The target is a 2OG-Fe(II) oxygenase superfamily protein from Pseudomonadota.

Target sequence: MSQPSLSVPVDAAANDPAPDATMLRAVTASALQTSPFEHIYMQNVFSPVFYERLLALIPARERFHDLRHKDAMRADGSSARRRMYLYPEHLWRLPAEQRALWSSISRVLRSRDMQDAFKLKFRQSLETRFGRSIDQIDLYPIPILVCDLPGYQIGIHADVMAKAITVQFYLPKDASQRHIGTVFHYGRTGPEAEKTIAMDFMPASGYAFAVMERESWHSARRTTEADGERWTLMLTYYVQDTPKAWFKRRWDRFRTFFGLGPKG

Starting nanobody, numbered sequentially along its chain: QLQLQESGPGLVKPSETLSLTCTVSGGRGKRHWVNMSWIRQPPGKGLEWIGHIITPKSAAYNPSLKNRVTISVDTSKNQFSLKLSSVTAADTAVYYCARFPEDGNKGVSRGQGTLVTVSS

This is the structural model for those sequences.
């Protein structure tokens, strides 16, 4: 049993920065890398105090839905990926303390300020891809709390073109899982696929990249039982620049009431 | 906070008109009807969008149903309704009303659903 009030400075709880301040600052402070494609690696996404509370307040297993896609299915028929959508309509049923924390995170992940910060970071990639100013690019954020079980893996891919920006925030307990981060590849096959850089799976860290056709190659290596569970916050920005795409995003959100949401 | 509730007959004869009402309660301020929607799920099939409100006087409809469907609003009763004419067994489904806010930061709301069976 810990007694956190004794180990926390008198004004720390009252002055603990809200996630909207720390998450936004983590995005804006991160340096743009251009190799193998435009990306950022974010650090200090959450304050240490908030991060410990986040980990302690991860919702119960019953709040998660198994992903039943071939990439997640294990040989015994069980799923290696569990997901909880962070939409307000799903959070209101959480116990009060969990609801407050996860609502604050969800609000930031769905905010205009966060979208604008990511669009500015990837301005060159996005304007090249879409052929217009980032002020004219309208994106729909889909936030998901994800747990990957040992055995989950996904091979080299570049994401579908319905996606514009891919973000993952890493949620390990400590540095022992550093090696299970996302891997970026210089190509899809051959020697270029073997040239890689890996994102460190560190507390309160994460990555983001602009989705670029046949360029933003990435993967997640298979984890072992010794690696344990891989916890992430996924934030995917989807294209919604036509009436059909606009409706598709809201339709997919409605489908989450039936366990049938976007894969992420 | 916003609450939606479907009501109407659970059994409708072939060739007749299916009529459902959604009563909207809760929420704050002036009622915004835009994107209030009707959706259905036939047994063993996926969800199908029927239509949604554009203004209190107009709606957009699924092209496959366009000629048979009307969505209307009664602002005085805080209700909007669905009429689907000339029904067949293929129209048997669980029917939902829902709200799709234009602002993605607002929550999506739905009713609990009501089964409508088309049968002799």

All structures and binding outcomes here are computed predictions, not measurements.

## Positions 35 and 98

What happens when the binder's asparagine 35 changes to methionine and alanine 98 to valine?

Predicted affinity falls, so the starting design remains the parent, the best design so far. Asn35 in CDR1 originally grazes target Trp246, while Ala98 in CDR3 rests against target Phe254. The mutant cannot be placed reliably, possibly because of crowding.

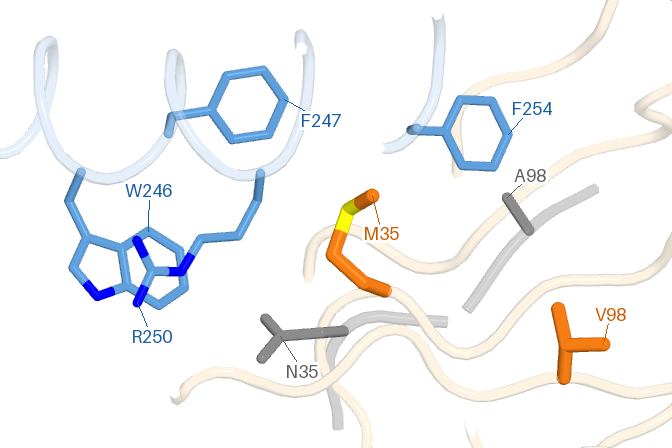
Asparagine 35 to methionine and alanine 98 to valine, with old side chains gray, new ones orange, and target residues, including Trp246 and Phe254, blue. The close-ups each come from a single predicted structure, whose polar contacts are dashed; the text counts only contacts that most of the models share.

## Position 107

How does changing glycine 107 to methionine in CDR3 affect binding?

It is predicted to impair binding severely. Gly107 makes only slight contact with target Glu89 and Arg253, and the mutant has no dependable modeled position. The loop may need glycine's small size or flexibility here.

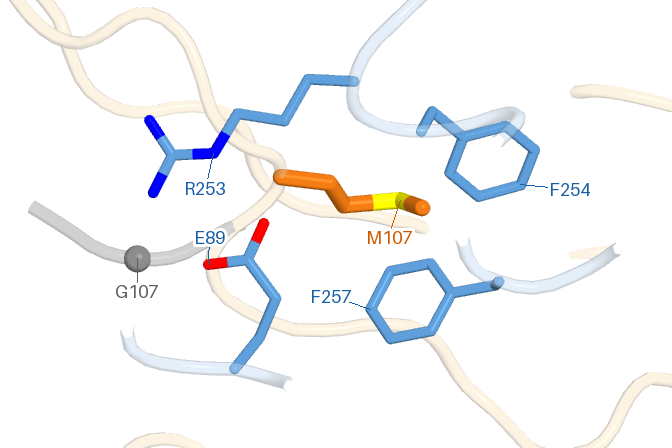
Glycine 107 to methionine, overlaid on the parent's pose near target Glu89 and Arg253.

## Position 100

What follows from changing phenylalanine 100 to leucine in CDR3?

Predicted affinity rises, and this mutant becomes the parent. Both side chains lie against target Arg250 and Phe254, but binder Pro101 gains a backbone hydrogen bond to Arg250. Leucine may fit better while preserving hydrophobic contact.

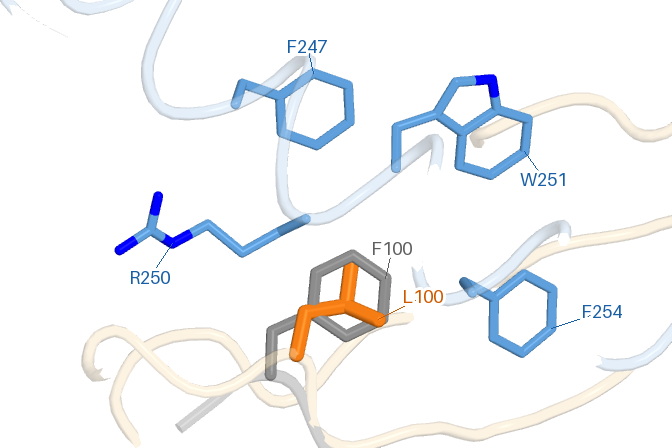
Phenylalanine 100 to leucine, with target Arg250 and Phe254.

## Positions 103 and 106

How does the binder fare with aspartate 103 to alanine and lysine 106 to methionine, both in CDR3?

The pair is computed to be favorable and is carried forward. Where Asp103 only brushes target Arg250, Ala103, in a shifted pose, meets target Tyr140 and Pro141 and forms a backbone hydrogen bond to target Arg110. Met106 loses lysine's backbone bond to target Arg253. New nonpolar contact with the target's strand may explain the gain, though neither change is tested alone.

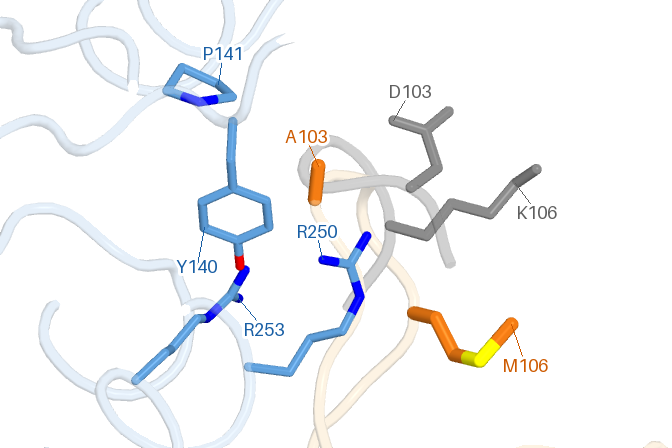
Aspartate 103 to alanine and lysine 106 to methionine, with target Tyr140, Pro141, Arg250 and Arg253.

## Positions 104 and 105

What do glycine 104 to tryptophan and asparagine 105 to leucine do in CDR3?

Together they are computed to be strongly unfavorable. Gly104 makes a backbone hydrogen bond to target Arg110, which Trp104 merely skims. Leu105 replaces a residue with no lasting contact but only grazes target Pro88, Arg110 and Arg253. The added bulk seems to buy little packing.

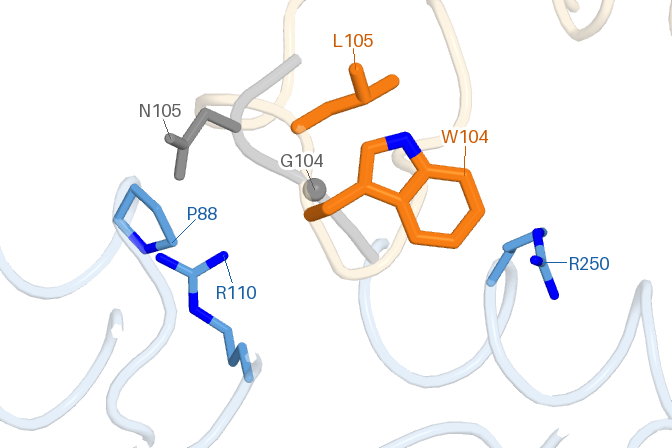
Glycine 104 to tryptophan and asparagine 105 to leucine, with target Pro88, Arg110 and Arg250.

## Position 108

What comes of changing valine 108 to methionine in CDR3?

It is predicted to impair binding greatly. Met108 keeps valine's contacts with target Glu89, Phe254 and Phe257 and adds Arg253, but the pose moves and binder Pro101 leaves Phe254. Methionine's shape may suit this site poorly.

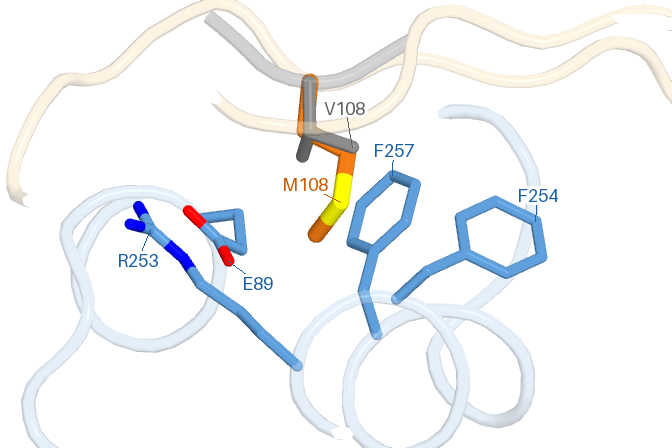
Valine 108 to methionine, with target Glu89, Arg253, Phe254 and Phe257.

## Position 104

What is the effect of glycine 104 to tyrosine?

Predicted affinity falls sharply. In a shifted pose, Tyr104 lies against target Arg110, Ser111 and Arg112 and hydrogen bonds to Arg112 and Gln115, but glycine's backbone bond to Arg110 is gone. The new contacts apparently fail to compensate.

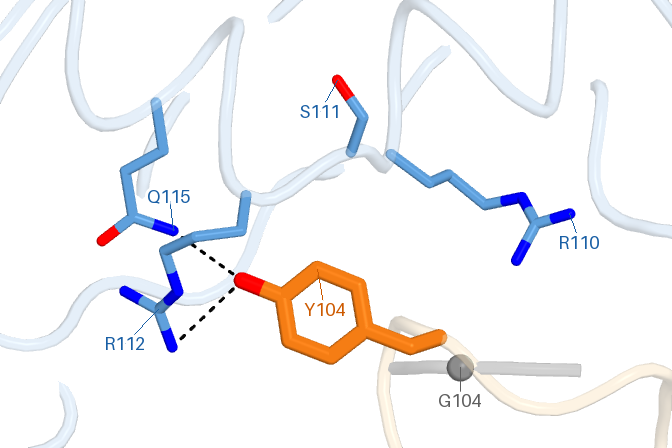
Glycine 104 to tyrosine, with target Arg110, Ser111, Arg112 and Gln115.

## Positions 101 and 108

What if CDR3 changes proline 101 to aspartate and valine 108 to threonine?

The result is computed to be highly unfavorable. Pro101 rests on target Arg250, Arg253 and Phe254, and Val108 on target Glu89, Phe254 and Phe257. The mutant's placement is uncertain; polar replacements may suit these aromatic rings poorly.

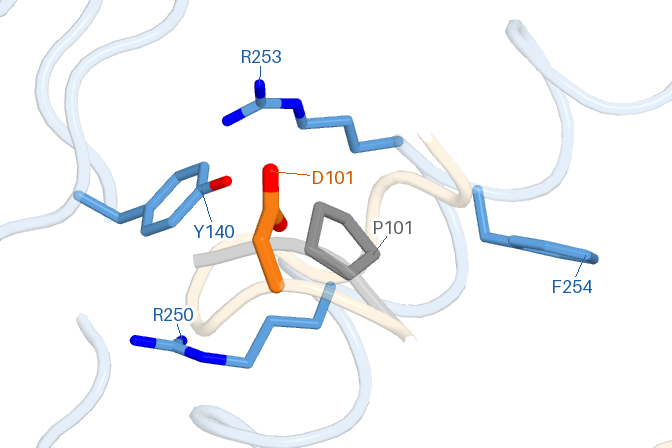
Proline 101 to aspartate, overlaid on the parent's pose near target Arg250, Arg253 and Phe254.

## Position 109

How does serine 109 to isoleucine, at the end of CDR3, compare?

Predicted affinity is essentially unchanged, and the parent keeps serine. Either side chain only brushes target Phe254 and Phe257, which may explain the indifference.

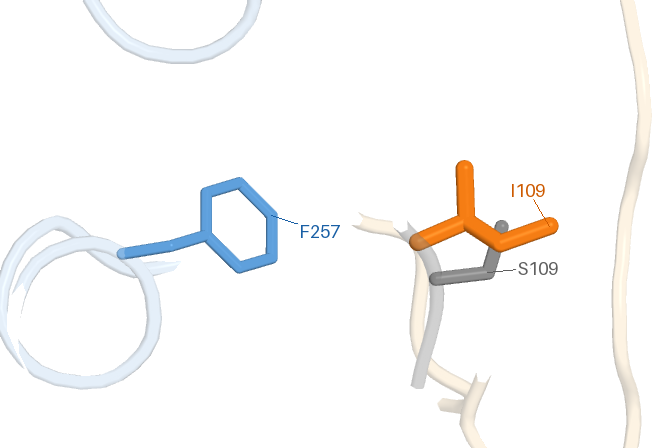
Serine 109 to isoleucine, with target Phe257.

## Positions 100 and 109

What happens when leucine 100 to valine accompanies serine 109 to isoleucine?

Predicted affinity falls steeply. Leu100 touches target Phe247, Trp251 and Phe254, whereas Val100 meets Arg250 and Phe254. Position 109 loses its faint contacts, and binder Ala103 its backbone bond to target Arg110. Since Ile109 alone is neutral, the shorter valine is the likelier cause.

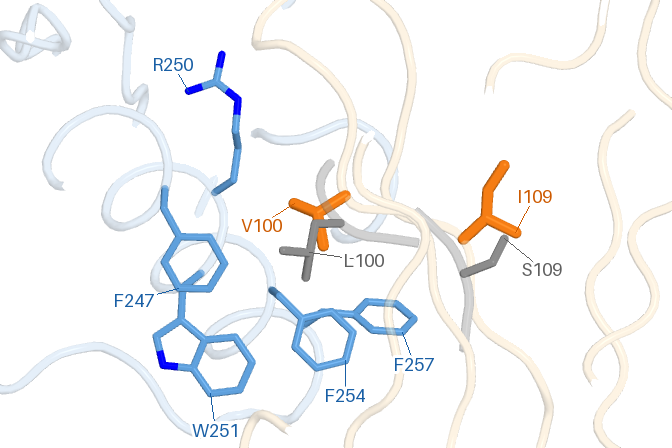
Leucine 100 to valine and serine 109 to isoleucine, with target Phe247, Trp251, Phe254 and Phe257.

## Positions 35 and 109

What do asparagine 35 to glutamate and serine 109 to threonine bring?

They are predicted to impair binding severely. Asn35 skims target Trp246, Ser109 skims target Phe254 and Phe257, and the mutant yields no trustworthy complex. These slight contacts do not explain the loss.

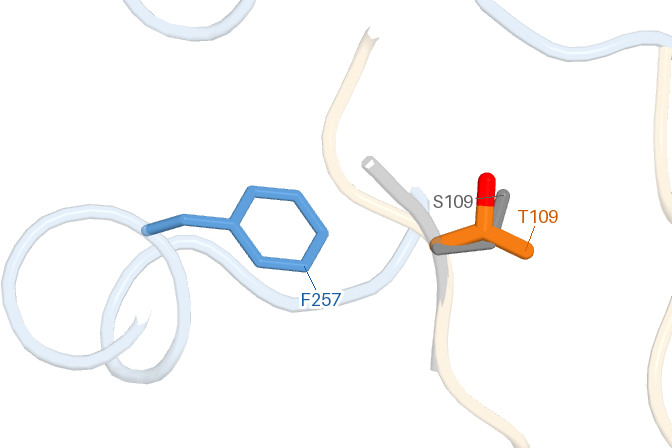
Serine 109 to threonine, overlaid on the parent's pose near target Phe257.

## Positions 104 and 108

How does the binder respond to glycine 104 to leucine and valine 108 to tyrosine?

The pair is predicted to improve binding, making this mutant the parent. Leu104 keeps the backbone bond to target Arg110 and adds packing against target Tyr140 and Pro141. Tyr108 retains valine's contacts, reaches target Arg253 and gains a backbone bond to target Glu89. As the pose shifts, binder Met106 forms a backbone bond to Arg253, though target Phe247 loses some packing. Either change, or both, may help by covering more surface.

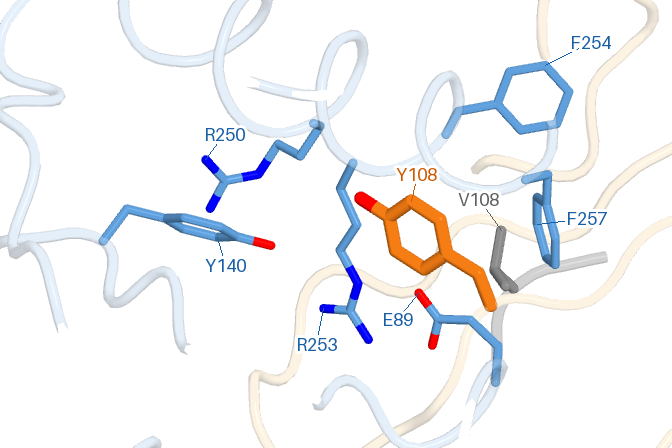
Valine 108 to tyrosine, with target Glu89, Arg253, Phe254 and Phe257.

## Positions 98 and 106

What results from alanine 98 to leucine and methionine 106 to tryptophan?

This mutant is computed to be very unfavorable. Ala98 sits against target Phe254, and Met106 has its backbone bond to target Arg253. No reliable arrangement emerges with the larger residues, perhaps for lack of room.

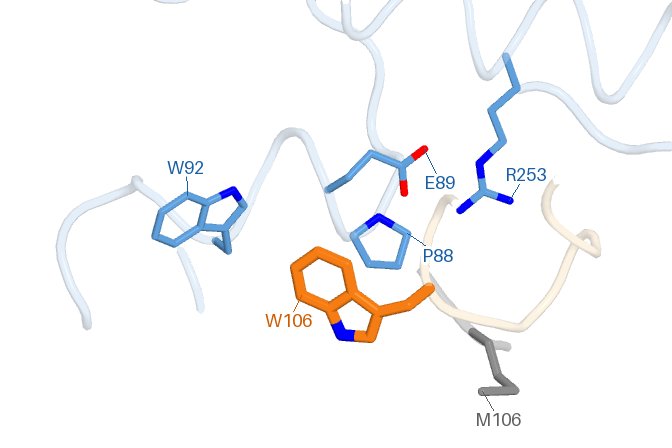
Methionine 106 to tryptophan, with target Pro88, Glu89, Trp92 and Arg253.

## Positions 105 and 109

What about asparagine 105 to glutamate with serine 109 to tryptophan?

Predicted affinity falls far below the parent's. Glu105 trades light contact with target Arg110 for a backbone bond to target Arg253, while Trp109 loses serine's slight touch on target Phe257. Binder Leu104 leaves target Tyr140 and Pro141, a plausible source of the loss.

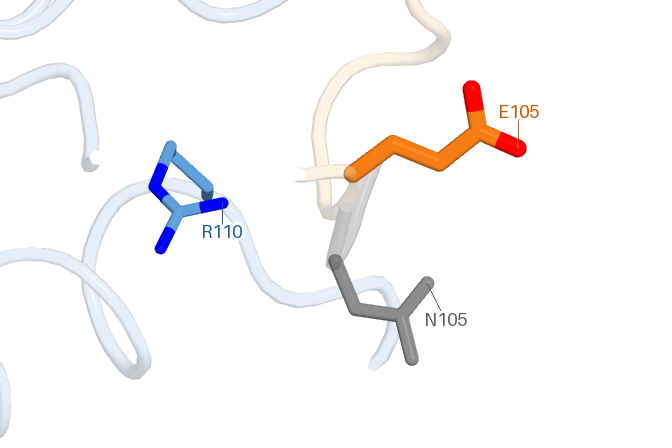
Asparagine 105 to glutamate, with target Arg110.

## Positions 34 and 108

How do valine 34 to tyrosine, in CDR1, and tyrosine 108 to threonine fare?

They are predicted to impair binding. Unlike valine, Tyr34 reaches target Trp246. Thr108 adds hydrogen bonds to target Glu89 and Arg253 but gives up packing against Arg253. These gains may not make up for the missing ring.

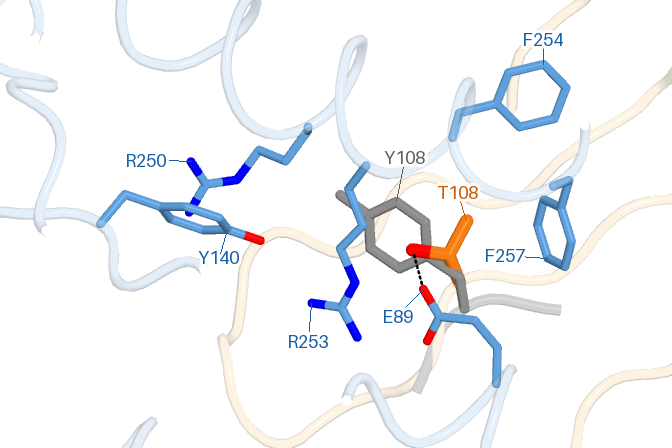
Tyrosine 108 to threonine, with target Glu89, Arg253, Phe254 and Phe257.

## Positions 100 and 108

What if leucine 100 to phenylalanine joins tyrosine 108 to threonine?

The combination is computed to be strongly unfavorable. Phe100 adds target Phe247, Arg250 and Trp251 to leucine's contact with Phe254, while Thr108 loses tyrosine's packing against target Arg253 and Phe254. Earlier mutants suggest both changes may contribute.

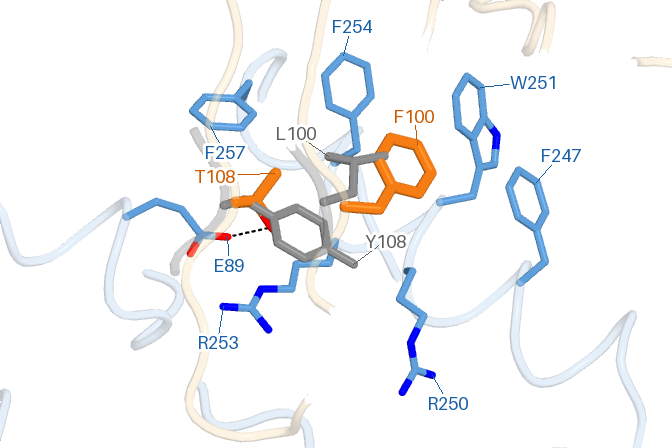
Leucine 100 to phenylalanine and tyrosine 108 to threonine, with target Glu89, Phe247, Arg253 and Phe254.

## Positions 108 and 109

Where do tyrosine 108 to arginine and serine 109 to isoleucine lead?

Predicted affinity falls sharply. Tyr108 spans target Glu89, Arg253, Phe254 and Phe257, and Ser109 grazes Phe257; the mutant cannot be positioned with confidence. Ile109 is neutral in an earlier parent, so suspicion rests on arginine, whose charge may repel Arg253.

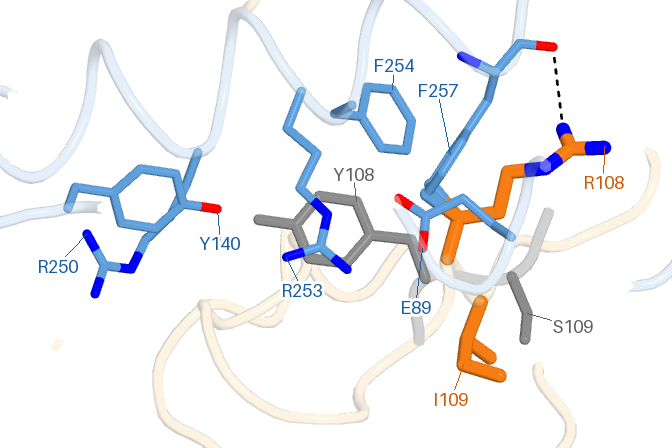
Tyrosine 108 to arginine and serine 109 to isoleucine, with target Glu89, Arg253 and Phe257.

## What the predictions favor

The best design carries Leu100, Ala103, Leu104, Met106 and Tyr108, and its predicted affinity is far above that of the start.

Final sequence: QLQLQESGPGLVKPSETLSLTCTVSGGRGKRHWVNMSWIRQPPGKGLEWIGHIITPKSAAYNPSLKNRVTISVDTSKNQFSLKLSSVTAADTAVYYCARLPEALNMGYSRGQGTLVTVSS

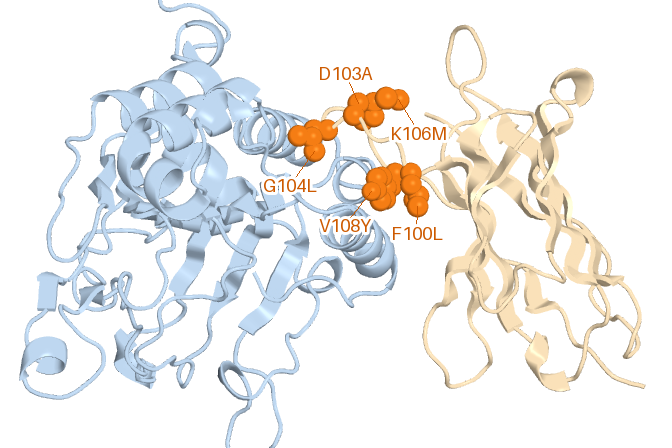
The final complex, with the target pale blue, the binder pale orange and side chains that differ from the start as orange spheres.

The predictions favor hydrophobic cover for the target's helical Phe247, Trp251, Phe254, Phe257 and Phe258. The binder supplies it through framework Ile39, Leu47, Trp49, Tyr96 and Arg110, with a small alanine at 98, leucine at 100 and tyrosine at 108. Leucine at 104 extends the contact to target Tyr140 and Pro141, and backbone hydrogen bonds tie binder positions 104, 106 and 108 to target Arg110, Arg253 and Glu89, respectively.

They disfavor replacing binder Gly107 with methionine, aromatic rings at 104, phenylalanine or valine at 100, and methionine at 108. Paired changes also caution against enlarging Ala98, replacing Asn35 or Pro101, and putting threonine or arginine at 108.